A nanobody on a heavy-metal-associated domain: reading an interface change by change

The target is a heavy-metal-associated domain-containing protein from Arenibacter, and the binder is a nanobody.

Target sequence: MWAVAKIQHLKTDADRLKIIRNLNRILDIRVVDVDVLEGKLFFRYKNSFAFEQAKRELYRIGYPMITYTRSGEPNESTDQSYWT

Starting nanobody: QVQLQESGGGLVQAGGSLRLSCAASGSTFNIIMMGWYRQAPGKEREQVAGILYTGATFYADSVKGRFTISRDNDTVYLQMNSLKPEDTAVYYCAAYKQISKDGILLEPYWGQGTQVTVSS

The two are predicted to dock like this:
């Protein structure tokens, strides 16, 4: 599974490096890329617990998720009718 | 709308190589990731490789060092080297658009699949 998140305070390469170092210490998390210009973080996670750990860690180090979008698991369908 | 057309599957001997192609057409401007998934008989579909709009790539551990994903405009390739019988599966191209402002799940577009068979 992977996610893309808009990250508050992600402005510099120093911010990028701090995020990478702290998230890659989480067992079931792997950072794929950090787009500093767009303020976006791309990462893989094994389960919903790992995703929540990444969200909490980002909050703790001063880079909270503003919004995020997650891919479905294999054989998992997605549905745009969730919009209200 | 995104249409995905896969090609390049087939039968190959173990140790051989294949190159898969996936051409995306339609409204492709907000695709943020394209990738390859595979499903073997009786198994769940698994992610094989992906490439982001930034050019960054990632791979499943089982294919790292053997498979290479690349992109040329709206076409994505999977170069598969040192193929093993365990790589036998239907390979699916997927494309993800970011269409949510409030964190809802991405809607993946799927190709029809292409069969890869690796004989020993």
């Amino acid at each position: 599974m992977w996610a893309v998140a808009k990250i508050q305070h992600l402005k510099t390469d120093a911010d990028r490096l701090k995020i990478i170092r702290n998230l890659n210490r989480i067992l079931d998390i792997r950072v794929v890329d950090v787009d500093v210009l767009e303020g976006k973080l791309f990462f893989r996670y094994k389960n919903s617990f790992a995703f929540e750990q990444a969200k909490r860690e980002l909050y703790r180090i001063g880079y909270p998720m503003i919004t995020y979008t997650r891919s479905g698991e294999p054989n998992e369908s997605t549905d745009q009718s969730y919009w209200t | 709308q995104v249409q995905l057309q896969e090609s390049g599957g087939g039968l190959v001997q173990a140790g051989g190589s294949l190159r898969l192609s996936c051409a995306a057409s339609g409204s492709t401007f907000n695709i943020i990731m394209m990738g390859w998934y595979r499903q073997a008989p009786g198994k769940e579909r698994e992610q094989v490789a992906g490439i982001l709009y930034t050019g960054a790539t990632f791979y499943a551990d089982s294919v790292k060092g053997r498979f290479t994903i690349s992109r040329d405009n709206d076409t994505v390739y999977l170069q598969m080297n040192s193929l093993k019988p365990e790589d036998t599966a239907v390979y699916y191209c997927a494309a993800y658009k970011q269409i949510s402002k409030d964190g809802i799940l991405l809607e993946p577009y799927w190709g029809q699949g292409t069969q890869v068979t690796v004989s020993s």

Residues are numbered sequentially along each chain shown, not by an antibody scheme.

The site on the target is mostly strand. W2, V4, V32 and F42 offer greasy surface, D33 and D35 carry negative charge, and K6, K40 and R44 carry positive charge. T67, Y68 and T69 form another strand edge, and a loop from S71 to S77 lies beyond it.

The starting nanobody meets this site with all three of its loops. In CDR1, I32 and M33 pack on W2. In CDR2, L52 sits on V32 and F42, Y53 hydrogen-bonds to D35 and packs on F42, T54 hydrogen-bonds to D33, and F58 covers W2, V32 and R44. In CDR3, Y96 and L106 pack on W2, Q98 hydrogen-bonds to K40, and the backbones of G103, I104 and L106 bond along the strand edge and just past it.

Everything below, structures and binding effects alike, is computed from models; nothing has been measured. Each mutant is compared with the baseline, the best design so far.

Is the mutant with Y to D at position 96 and L to M at position 105 a stronger or weaker binder than the baseline? Weaker, by prediction, so the baseline stays. In the baseline, Y96 packs on the target's W2 and S71, while L105 only grazes T69, R70 and S71. The mutant gives no dependable pose. Swapping an aromatic ring for a small charged group beside W2 probably hurts, but the two changes aren't separated.

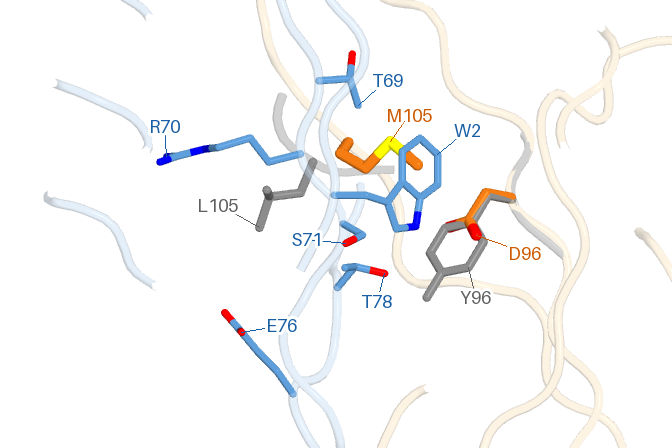
Y96D and L105M near target residues W2, T69, R70 and S71, with the old side chains gray, the new ones orange and the target blue. Only one of the repeated predictions is pictured each time, with dashes for its possible hydrogen bonds; the text follows the consensus of the predictions, so the two can differ.

G to D at position 103: keep or toss, binding-wise? Keep; predicted binding improves by a large margin, and D103 joins the baseline. G103's backbone hydrogen bond with Y68 is lost, and D103 makes only slight contact with T67. The pose shifts, though: I32 now packs on F42, and Y53 packs on D35 as well as bonding to it. Those gains may contribute, but the contacts at position 103 itself don't explain so large an effect.

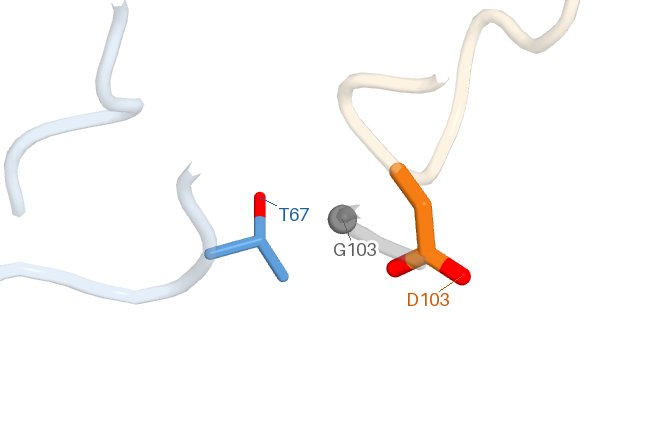
G103D beside target residue T67.

Would the binder bind better or worse after Q to N at position 98, K to S at position 101 and D to V at position 103? Far worse, the model predicts, and the baseline stays. Q98's hydrogen bond to K40 shrinks to a slight touch, K101's backbone bond to K6 disappears, and V103 only brushes Y68 and T69. I32 also leaves F42, and I104 leaves V4 and A5. The lost polar and greasy contacts fit the drop, but no single change can be blamed.

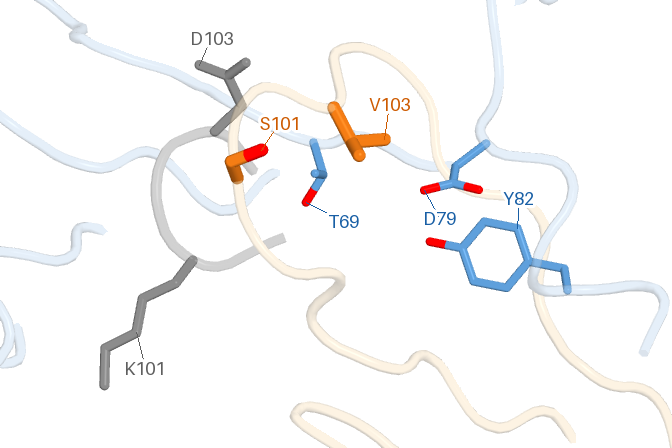
K101S and D103V, with target residues T69, D79 and Y82 drawn.

What's the binding outcome of A to K at position 56, F to W at position 58 and D to N at position 103? A large predicted reduction; the baseline stays. A56 had packed on D33, F58 on W2, V32 and R44, and D103 had lightly touched T67. No trustworthy pose replaces them. Lysine near D33 has charge in its favor, so the added bulk at 56 and 58 may be the trouble, though the loss of D103's charge is mixed in.

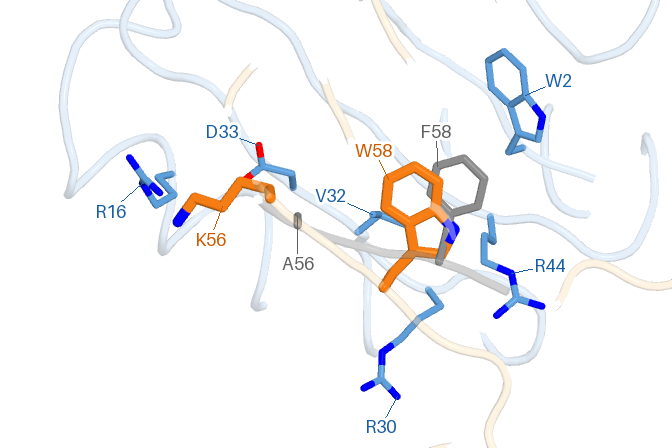
A56K and F58W near target residues W2, V32, D33 and R44.

Any binding penalty from I to L at position 32, M to Y at position 33 and L to F at position 106? Yes, a large one is predicted, and the baseline stays. L32 loses the steady contact I32 had with F42. Y33 still packs on W2, but F106 trades W2 for V4 while holding T69. I104 gains contacts with K40, T67 and Y68, yet Y53 no longer packs on D35. New contacts in CDR3 apparently don't repay the losses elsewhere.

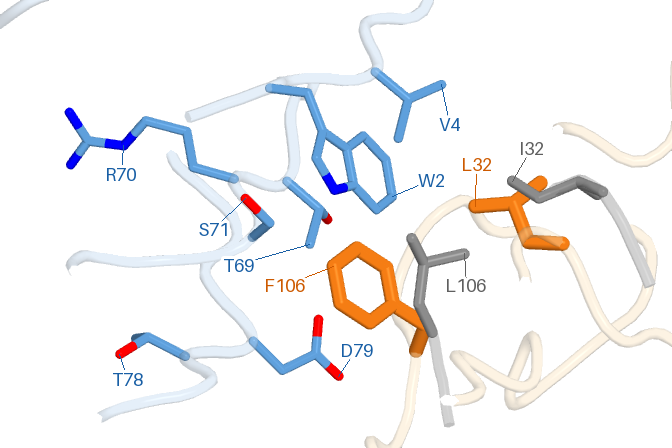
I32L and L106F near target residues W2, V4, T69 and S71.

Tell me plainly whether Y to A at position 53, Y to L at position 59 and Y to P at position 96 helps or harms the binder's binding. It harms it, by a large predicted margin, and the baseline stays. Y53 bonds to D35 and packs on D35 and F42; Y96 packs on W2 and S71. Y59 bonds to R44 through its backbone, not its side chain. The mutant has no reliable pose. Losing three aromatic side chains at once likely strips away too much surface, but their shares are unknown.

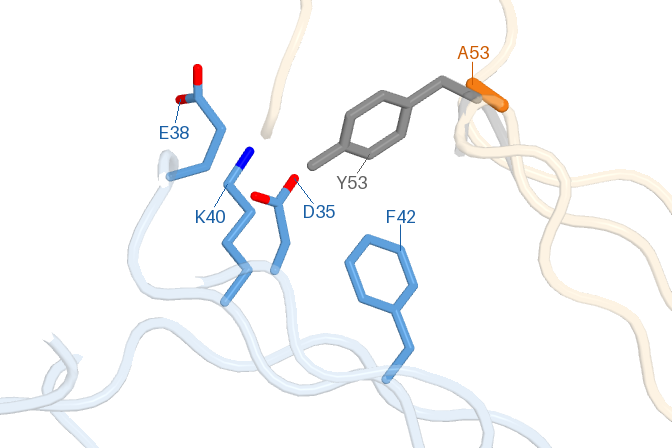
Y53A near target residues D35, E38, K40 and F42.

Is the mutant with Y to W at position 53 a stronger or weaker binder than the baseline? Much weaker, by prediction, so Y53 stays. This change stands alone, so the effect belongs to it in this setting. Y53's hydrogen bond to D35 and its packing on D35 and F42 are the contacts at stake, but W53 has no settled placement. Tryptophan is aromatic and can also hydrogen-bond, so the contacts don't say why it fails here.

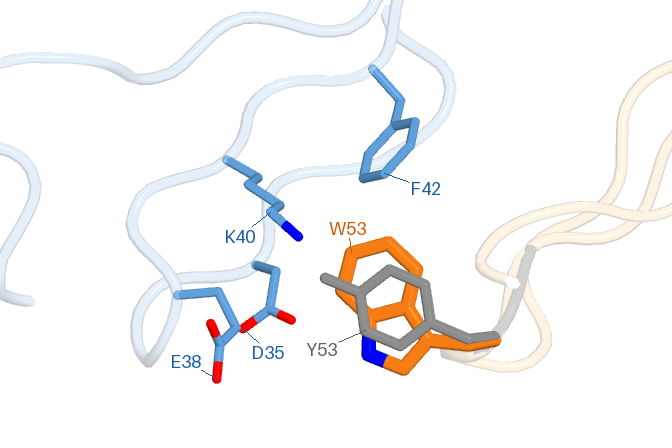
Y53W near target residues D35, E38, K40 and F42.

T to S at position 54 and L to A at position 106: keep or toss, binding-wise? Toss; predicted binding worsens greatly, and the baseline stays. T54 hydrogen-bonds to D33 and packs on D35, while L106 packs on W2 and T69. The mutant's pose can't be trusted. Serine keeps the hydroxyl, whereas alanine gives up most of leucine's greasy surface, so L106 looks like the bigger loss. That is an inference, since the changes came together.

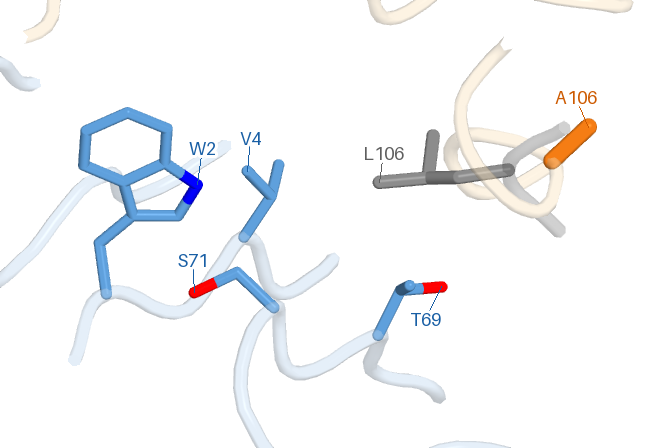
L106A near target residues W2, V4, T69 and S71.

Would the binder bind better or worse after Y to D at position 53? Far worse, the model predicts, and Y53 stays. Here too the change is alone. Y53 both bonds to D35 and packs on D35 and F42, and no convincing pose emerges for D53. Aspartate brings a negative charge toward the target's own D35 and has no ring to lay on F42, so repulsion is a likely reason.

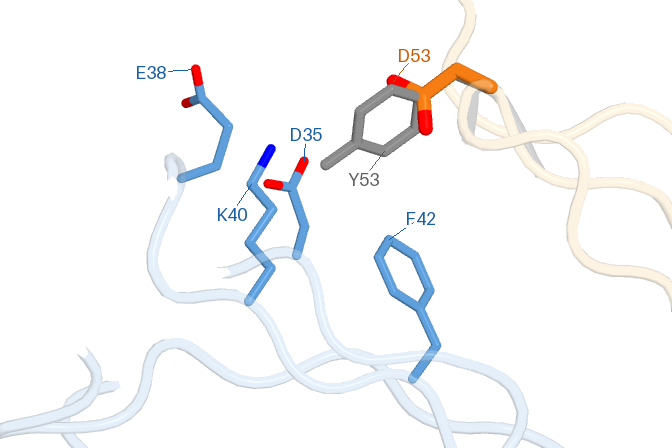
Y53D near target residues D35, E38, K40 and F42.

What's the binding outcome of L to G at position 52, Y to F at position 53 and A to P at position 56? A large predicted reduction; the baseline stays. L52 packs on V32 and F42, Y53 bonds to D35 and packs on D35 and F42, and A56 packs on D33. Nothing firm replaces these contacts. Glycine has no side chain to cover V32 and F42, and phenylalanine lacks the hydroxyl of tyrosine; either could matter, as could the proline.

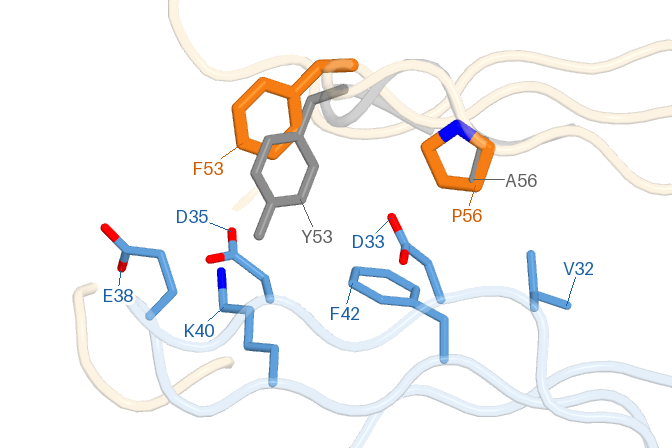
Y53F and A56P near target residues V32, D33, D35 and F42.

Any binding penalty from F to L at position 58 and D to V at position 102? Yes, a large one is predicted, and the baseline stays. F58 packs on W2, V32 and R44, while D102 only lightly meets T67. The model finds no steady arrangement for the mutant. Leucine is greasy but has no aromatic ring, which may leave that patch less well covered. The change at 102 also removes a charge, so the cause stays open.

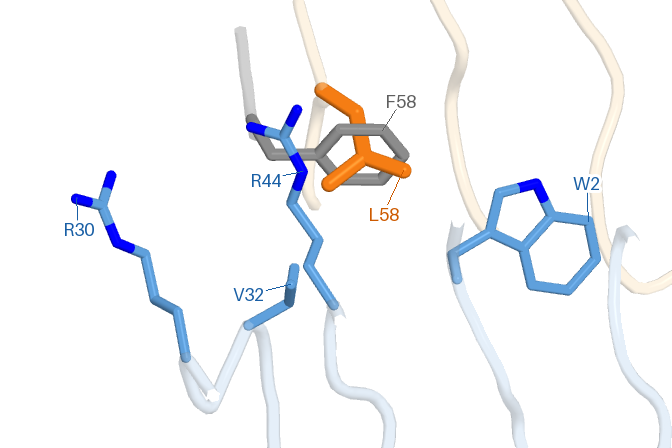
F58L near target residues W2, R30, V32 and R44.

Tell me plainly whether M to F at position 33 helps or harms the binder's binding. It harms it, by a large predicted margin, and M33 stays. With one change only, the loss can be pinned on it. M33 packs on W2, and the model can't place F33 with confidence. Phenylalanine is also greasy, so greasiness alone doesn't decide this position; its stiffer ring may fit less easily than methionine's flexible chain.

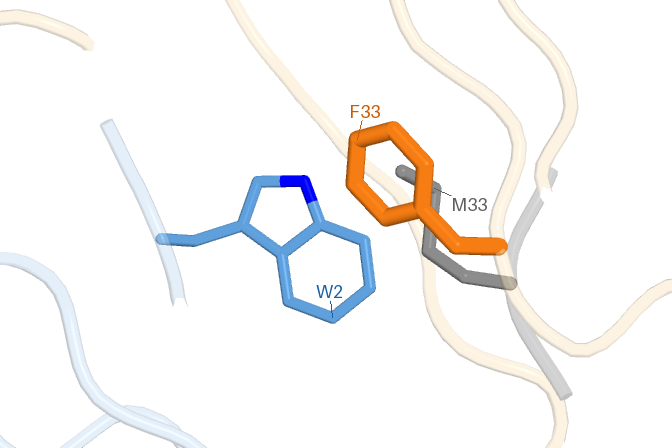
M33F beside target residue W2.

Is the mutant with Q to N at position 98, E to V at position 107 and P to V at position 108 a stronger or weaker binder than the baseline? Neither; it is predicted to be about on par, and the baseline stays. N98 is shorter and keeps only a slight touch on K40 in place of Q98's hydrogen bond. V107 newly packs on S77, V108 brushes Q80 and S81, and D103 packs on T67, while I32 leaves F42. Gains and losses may roughly cancel.

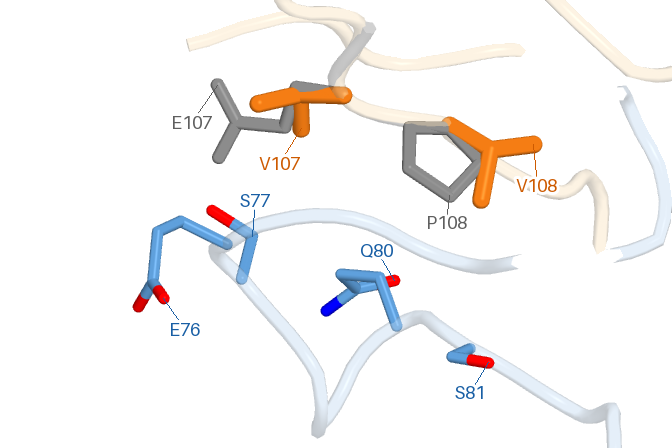
E107V and P108V near target residues E76, S77, Q80 and S81.

L to V at position 105 and L to F at position 106: keep or toss, binding-wise? Toss; predicted binding worsens greatly, and the baseline stays. V105 touches T69 as faintly as L105 did. F106 holds W2 and T69 and adds V4 and S71, and I104 packs on Y68 and T69. Yet I32 leaves F42 and F58 leaves W2. A larger ring at 106 gains local contact, but the shifted pose seems to cost more.

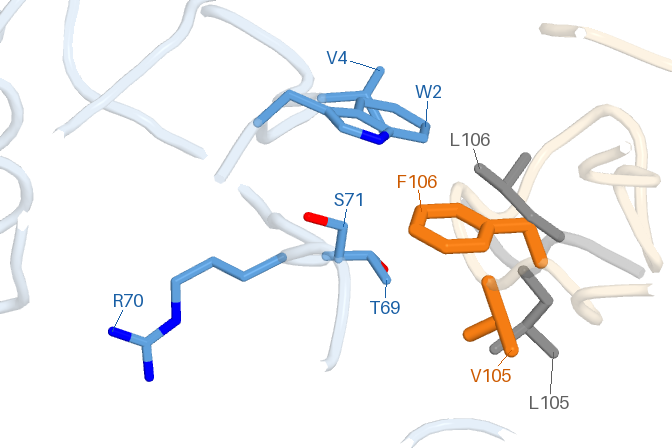
L105V and L106F near target residues W2, V4, T69 and S71.

Would the binder bind better or worse after L to I at position 52 and I to T at position 99? Better, the model predicts, and both changes join the baseline. I52 keeps F42 but loses V32 in this model, and position 99 has no steady target contact before or after. I104 gains K40 and Y68, while K64 comes near R44, a meeting of like charges that should not help. The I104 contacts may explain the gain; the two changes aren't separated.

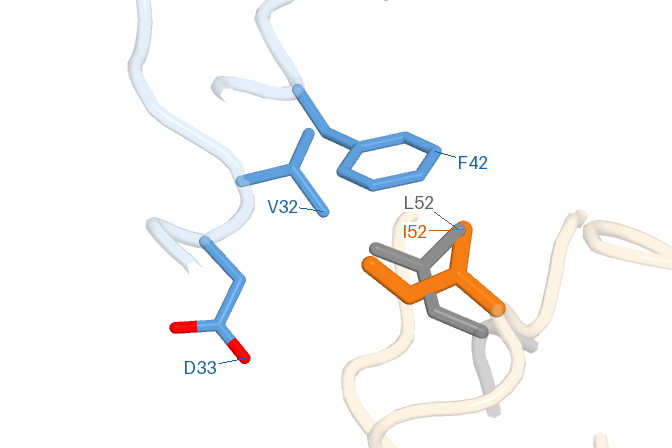
L52I near target residues V32, D33 and F42.

What's the binding outcome of I to L at position 104 and L to D at position 105? A large predicted reduction; the baseline stays. L104 keeps its backbone bond to T69 and its packing on V4, K6 and Y68, adds A5, and loses K40. D105 touches T69 only faintly, as L105 did. With contacts this similar, the list doesn't explain the size of the drop. The new charge at 105 is a suspect, not a proven cause.

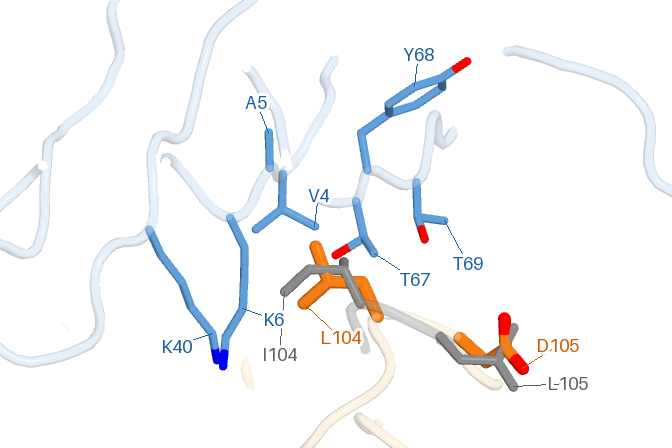
I104L and L105D near target residues V4, A5, K6, Y68 and T69.

Any binding penalty from Y to W at position 53, I to L at position 104 and P to R at position 108? None; it's a predicted bonus, and all three join the baseline. W53 keeps the hydrogen bond to D35 and the packing on D35, K40 and F42, and adds V4. L104 reaches A5 and T67 but gives up K40. R108 packs on P74, where P108 had no steady contact. The wider contact surface probably helps. W53 failed alone in an earlier baseline, so its neighbors seem to matter.

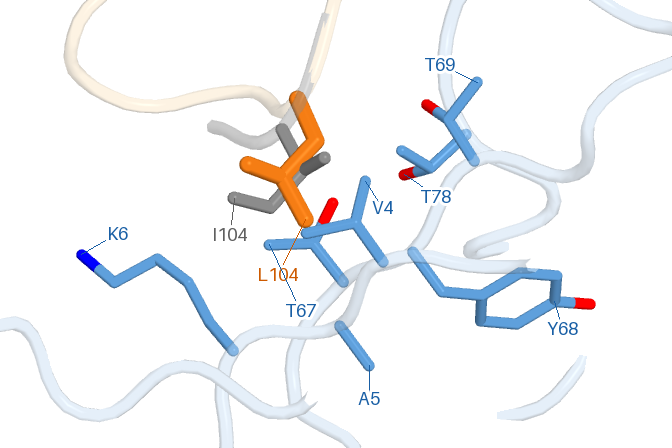
I104L near target residues V4, A5, K6, T67, Y68 and T69.

Tell me plainly whether I to L at position 52, D to F at position 103 and R to P at position 108 helps or harms the binder's binding. It harms it, by a large predicted margin, and the baseline stays. I52 packs on V32 and F42, D103 lightly touches T67, and R108 packs on P74. The mutant has no pose to rely on. Two of the changes restore starting residues, while F103 swaps a charge for a bulky ring; that swap may weigh most, but nothing isolates it.

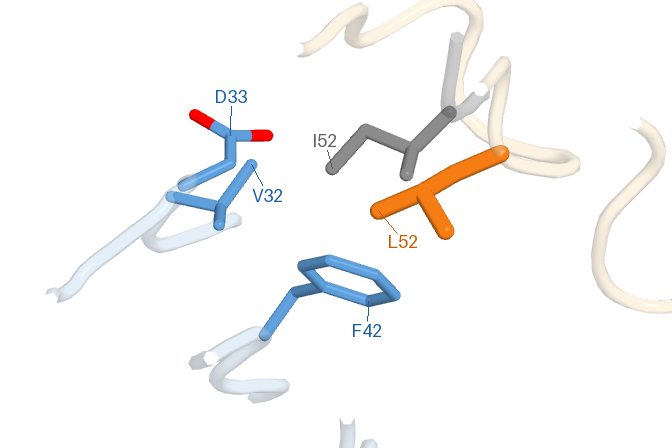
I52L near target residues V32, D33 and F42.

The best design overall is therefore the one carrying L52I, Y53W, I99T, G103D, I104L and P108R, predicted to bind far better than the start.

Final nanobody: QVQLQESGGGLVQAGGSLRLSCAASGSTFNIIMMGWYRQAPGKEREQVAGIIWTGATFYADSVKGRFTISRDNDTVYLQMNSLKPEDTAVYYCAAYKQTSKDDLLLERYWGQGTQVTVSS

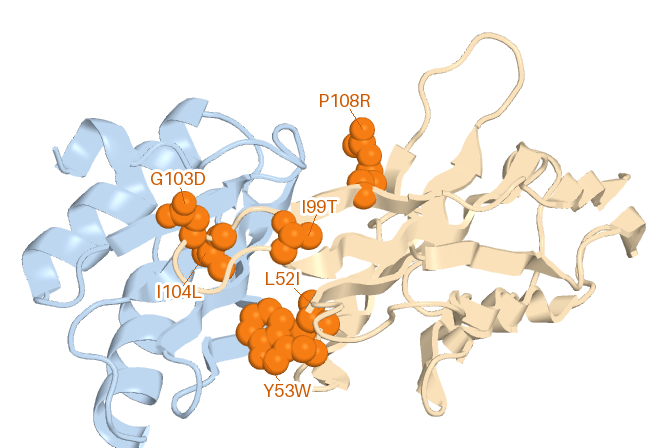
The whole final complex, with the target pale blue, the binder pale orange and the side chains that differ from the start as orange spheres.

What does this target want from a binder? The predictions favor greasy side chains over W2, V4, V32 and F42: I32, M33, I52, F58 and L106 in the final model. M33 deserves particular care, since phenylalanine alone is predicted to do much worse. Leucine at 106 is the safer choice, because both alanine and phenylalanine came with large predicted losses, though always alongside other changes.

Beside D33 and D35, they favor T54 and an aromatic residue at 53 that can also hydrogen-bond. Tyrosine serves in the earlier designs and tryptophan in the final one, but tryptophan's success depends on context. Aspartate at 53 is best avoided, next to the target's own negative charge.

Along the T67 to T69 strand edge, they favor aspartate at 103, the clearest single gain, and a branched greasy residue at 104, whose backbone bonds to T69. Replacing D103 with asparagine, valine or phenylalanine went with large predicted losses, each time in company. R108 adds contact with P74, and Q98 bonds to K40, though a mutant with asparagine there still came out level. Above all, the predictions favor judging a change by the whole pose, since a new contact in one loop can cost contacts in another.